Designing a minibinder against Peptidase M15

Let us begin with an aspartate. It sits on a strand of our target, Peptidase M15 from Colwellia sp. RSH04, where it pairs with an arginine of the 74-residue starting binder. Every structure and binding effect here is a prediction from computer models, not a measurement.

Here is the target: MSNSELKDKVVNWHQYRYPTIDNIPNEQSINAISDLCSNILLPIQNEFGEVSVTYGFTSHSLLKEIQKLNPSHIAPNLDQHASYEKNSRGKVICGRGGAACDIVVTGFESNMYEIAKWAADKLQLDRMYLYGNERPVHLSFGPENSRFIQIMNMRMDGRRFPGKRGTCKELSNLIGIADEL

And here is the starting binder: QKMSPEQDAEFQKNMREWLADLRALMKKKGASPEDEKIFKKMVESLNSGDYDLLYELAGELAKNEDYSEAFRFQ

That pair is target D102 and binder R72. Elsewhere, the binder's first helix lies along target residues 161 to 165, its third helix meets I74, R155 and R159, and a loop reaches toward H60 and S88. Substitutions always refer to the binder, and the starting design is our first lead.

1. We start with E17D/E65Y. In the first helix, E17 forms a salt bridge with target R165, while E65, in the loop, hydrogen-bonds to target H60 and the S88 backbone and rests against N87. Against the current lead, this mutant likely loses on binding, and heavily. No reliable pose emerges, and we cannot divide the blame between the substitutions.

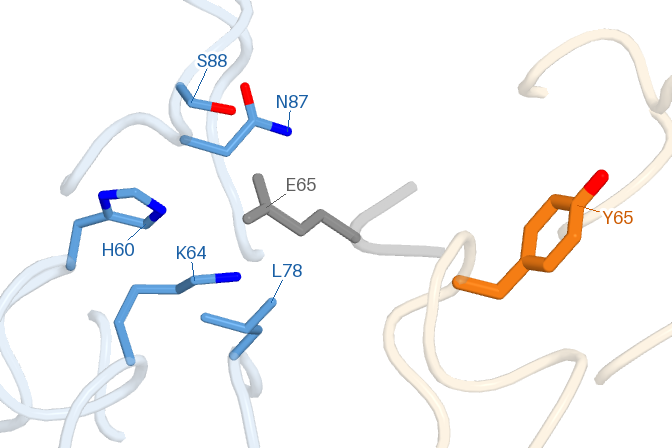
E65Y overlaid on the earlier pose near target H60, N87 and S88, with the old side chain gray, the new one orange and target residues blue. Only one of the repeated predictions is pictured each time, with dashes for its possible hydrogen bonds; the text counts only contacts that most of the models share.

2. E65K alters that same hydrogen-bonding glutamate alone. The predicted grip is greatly loosened, again without a trustworthy pose. Lysine reverses the charge and cannot accept hydrogen bonds, which may leave those target partners unsatisfied.

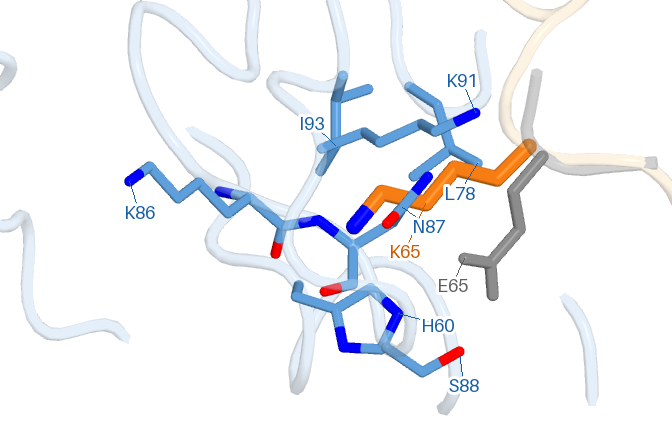
E65K overlaid on the earlier pose, near target H60, N87 and S88.

3. Next is E10D/F73R. E10, in the first helix, lies against target K164, and F73, on the binder's strand, has no consistent partner. Predicted affinity is lower than the lead's. The pose is too uncertain to tell us whether the shorter acid or the lost ring matters.

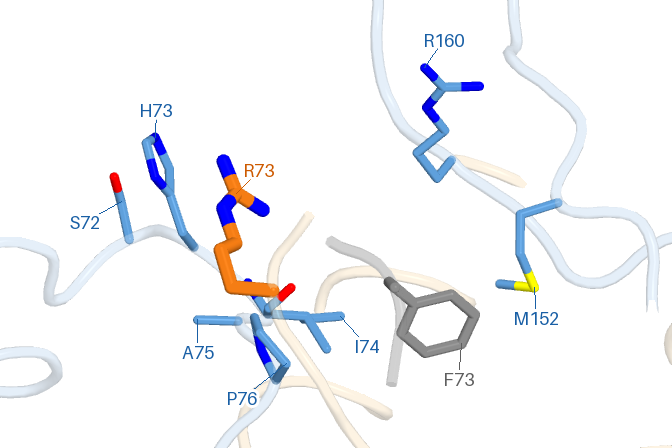
F73R overlaid on the earlier pose, near target S72, H73 and I74.

4. D21F replaces another first-helix acid that bridges to target R165. It likely loses to the lead on binding. We have no dependable pose, but phenylalanine cannot form a salt bridge, which is a plausible cause.

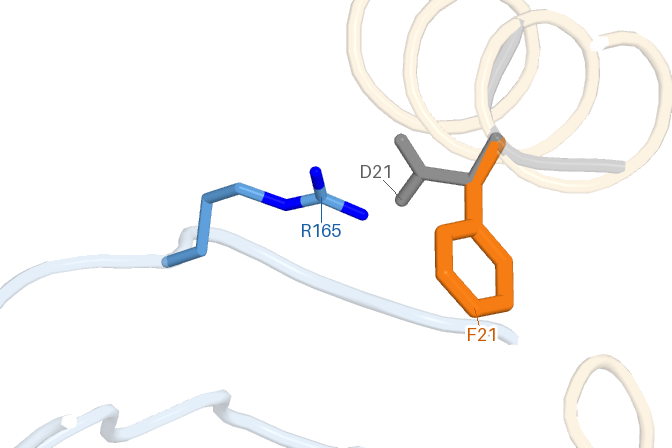
D21F overlaid on the earlier pose, beside target R165.

5. R72P removes the strand arginine that pairs with target D102 and hydrogen-bonds to Y131 and H138. The modelled grip stays about as it was. Proline nestles against target Y129 and M152, and its backbone bonds to Y131, perhaps offsetting the lost bridge. We keep the arginine.

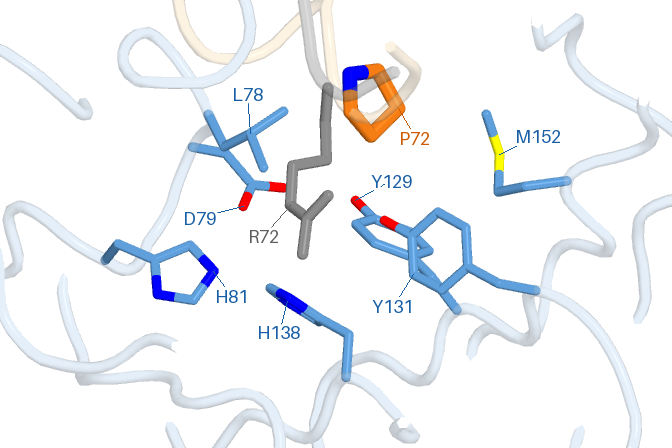
R72P with target Y129, Y131, H138 and M152.

6. Y55F takes the hydroxyl off a third-helix tyrosine, which touches target I74, R155 and R159 and bonds to the R160 backbone. Predicted affinity is higher, and this becomes the current lead. The ring retains its three packing partners and adds target F161, while its backbone bonds to R159. This patch seems to value a nonpolar ring more than the hydroxyl.

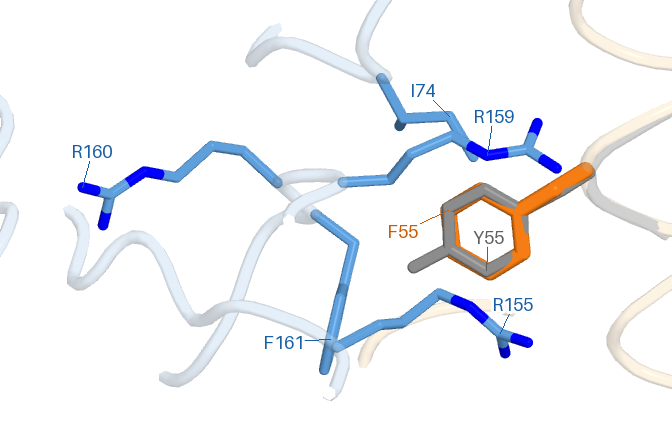
Y55F among target I74, R155, R159 and F161.

7. A70M lengthens a loop residue that pairs, backbone to backbone, with target A75. It likely wins on binding, and we carry it forward. Methionine preserves the pairing and reaches target N77. The added surface may outweigh a salt bridge lost between binder D66 and target K91.

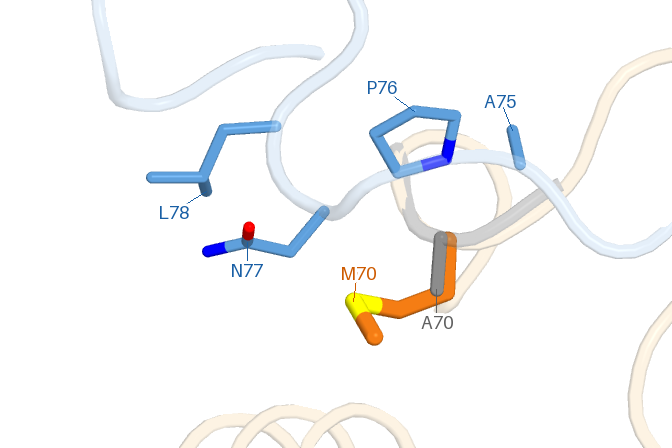
A70M beside target A75, P76, N77 and L78.

8. Now consider R72Y. In this lead, the arginine bridges to target D102, bonds to Y131, leans on the target's Y55 and pairs with the H73 backbone. The computed grip is loosened. Tyrosine keeps the backbone pairing and touches target H73 and L78, but loses D102 and Y131, and binder M70 leaves N77. Unlike proline earlier, it apparently finds too little compensation.

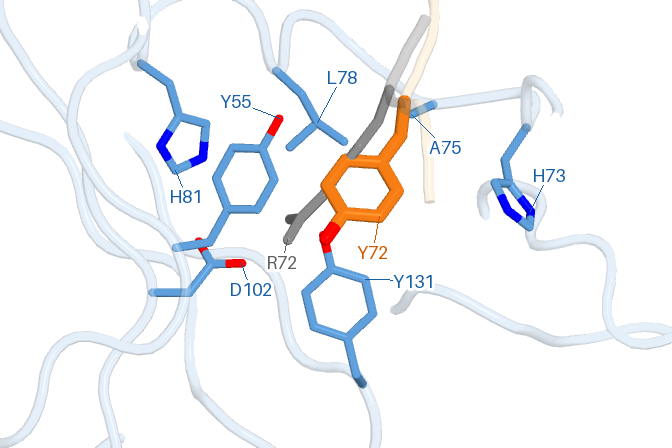
R72Y with target H73, L78, D102 and Y131.

9. E65D/F73W alters both loop and strand. E65 bonds to target H60 and S88, and F73 now sits against target L63, I66, Q67 and S72. Predicted affinity is far lower. Aspartate pairs with target K64 instead, tryptophan moves to N70, and two backbone pairings disappear. Either the shorter reach or the larger ring could be responsible.

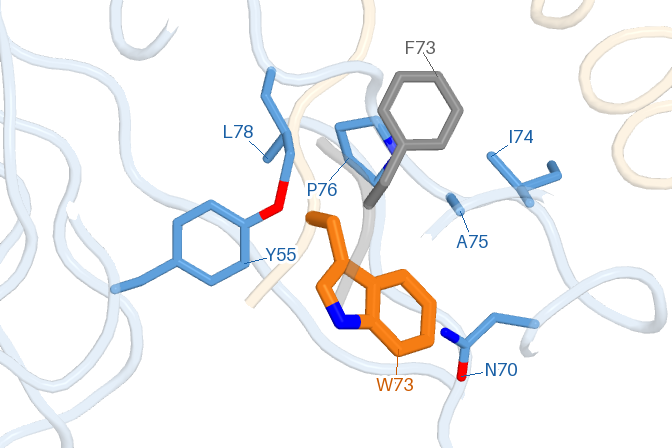
F73W near target N70 and I74, with the old binder overlaid on the new pose.

10. D21H/K29I changes two first-helix residues. D21 touches target N77 and bridges to R165, while K29 grazes K91 and V92. Against the lead, the pair likely loses on binding. Histidine keeps only N77, isoleucine brushes K91, and binder W18 leaves target P162. As with D21F, the missing acid is a suspect, though it is not isolated here.

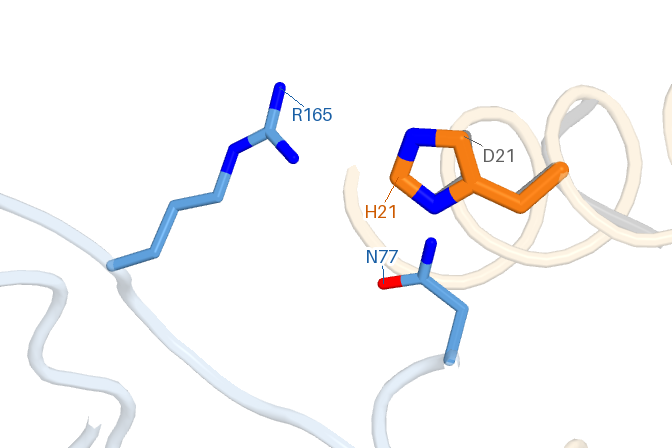
D21H with target N77 and R165.

11. In E17L/G59L, we replace a glutamate that both lies against and bridges to target R165, and a third-helix glycine that only skims S72 and R159. The predicted grip is tightened, giving us a new lead. L17 still rests on R165, L59 meets S72, and binder W18 gains target P76. Leucine offers nonpolar surface and suits a helix better than glycine, but neither substitution can claim the credit alone.

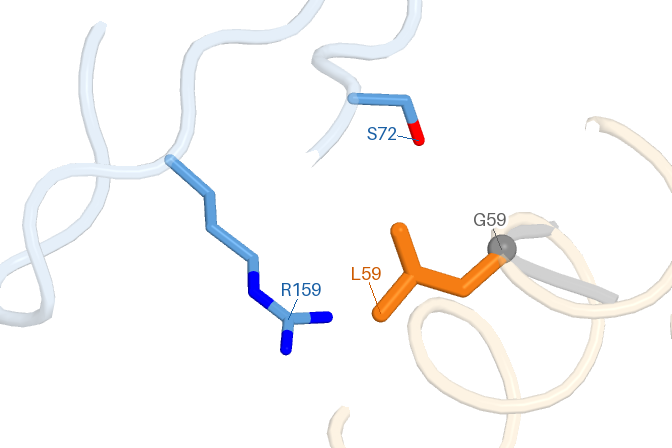
G59L near target S72 and R159.

12. E69L/M70I returns us to the loop. E69 contacts target C94 and bonds to the G95 backbone, while M70 now only brushes A75 and N77. Predicted affinity is lower. L69 merely grazes A75, I70 meets Q67, and binder F73 loses a backbone bond to target Y55. The loop may be displaced by losing its polar anchor, by isoleucine's branching, or both.

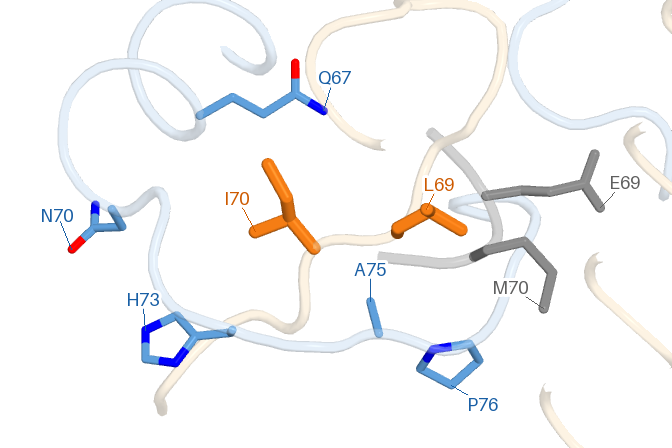
E69L/M70I near target Q67 and A75, with the old binder overlaid on the new pose.

13. R23Y changes a first-helix position with no lasting target contact. It likely loses on binding. Tyrosine finds no partner either, and binder E10 actually gains a salt bridge with target K164, so the contacts do not explain this result.

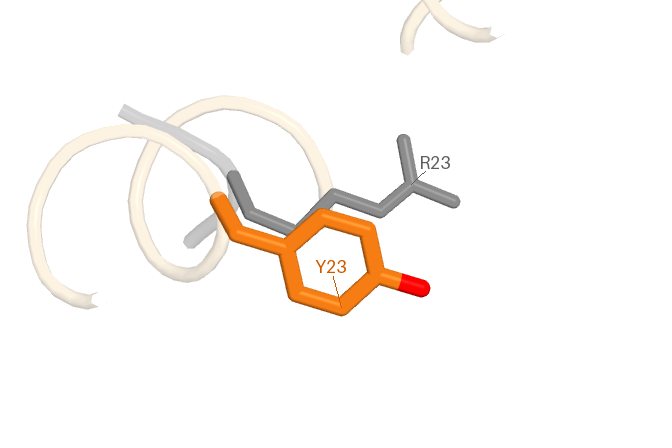
R23Y, with no target residue close enough to draw.

14. L25V/A58M involves the first and third helices, where neither residue consistently touches the target in the current lead. The modelled grip is tightened, and we keep both. V25 remains out of contact, but M58 reaches target P76, and binder A62 gains a backbone bond to Q67. Methionine against the proline ring is a plausible explanation, although valine could contribute indirectly.

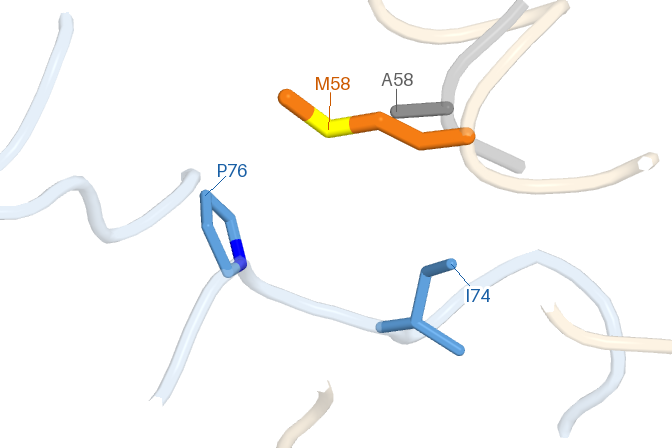
A58M beside target I74 and P76.

15. We try R72P on this lead, where the arginine holds target D102 and Y131, touches Y55 and N77, and pairs with the A75 backbone. Predicted affinity is lower. Proline again finds Y129 and Y131, but the pose shifts, with binder W18 and M58 leaving target P76, and L59 leaving S72. A substitution tolerated earlier seems to conflict with the packing acquired since.

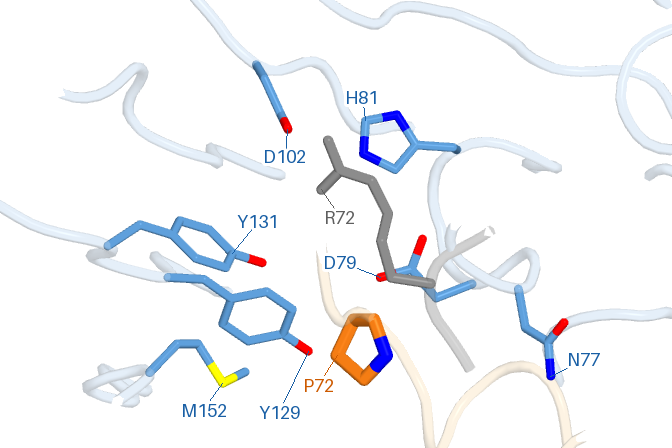
R72P with target N77, D102, Y129 and Y131.

16. E65Q puts an amide in place of the carboxylate that bonds to target H60 and S88 and lies against N87. It likely loses on binding by a wide margin. The pose shifts, glutamine ends up by target Q67 and N77, and binder W18 and M58 lose P76. Since the length is unchanged, the charged group itself appears to matter.

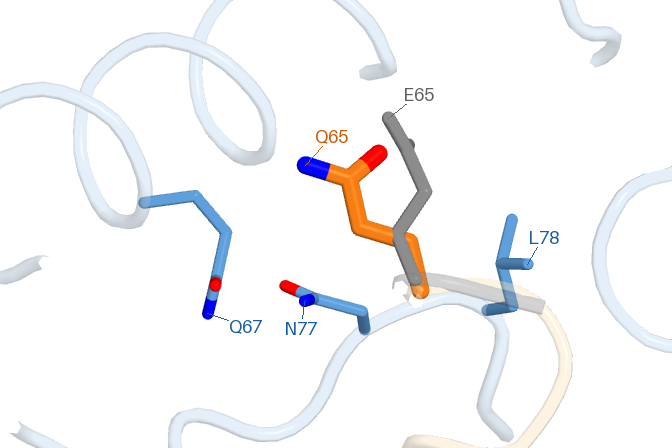
E65Q near target Q67, N77 and L78, with the old binder overlaid on the new pose.

Our best design is therefore mutant 14, carrying E17L/L25V/Y55F/A58M/G59L/A70M. It is predicted to bind far better than the start, and its interface is modelled with confidence.

Its sequence is: QKMSPEQDAEFQKNMRLWLADLRAVMKKKGASPEDEKIFKKMVESLNSGDYDLLFELMLELAKNEDYSEMFRFQ

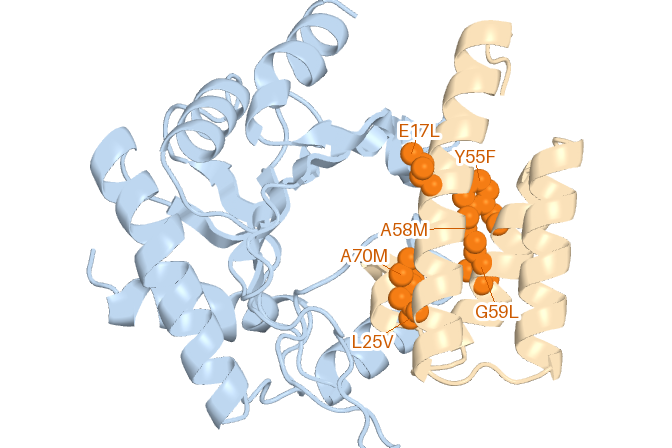
The final complex, with the target pale blue, the binder pale orange and side chains that differ from the start as orange spheres.

So what does this target want? Above all, the predictions favor glutamate at binder position 65, facing target H60, N87 and S88. Every mutant that replaces it fares far worse, including lysine and glutamine on their own. They also favor aspartate at 21 for target R165 and, in the final pose, arginine at 72 for D102 and Y131. Binder E69 and F73 look worth keeping, though each is only replaced in a double mutant. E69 anchors to the target's G95 backbone, and F73 lies against L63, I66 and Q67.

Around these anchors, the predictions favor nonpolar side chains. Phenylalanine at 55 lies along target R155 and R159, and methionine at 70 pairs with the N77 backbone and touches L78. With less certain individual credit, M58 joins binder M15 and W18 on target P76, L59 covers S72 and I74, and L17 rests on R165.

The models argue against trading the polar anchors for rings, and against substitutions that pull the helices off target P76. They also caution us that a position without contacts, such as binder 23, is not necessarily free to change.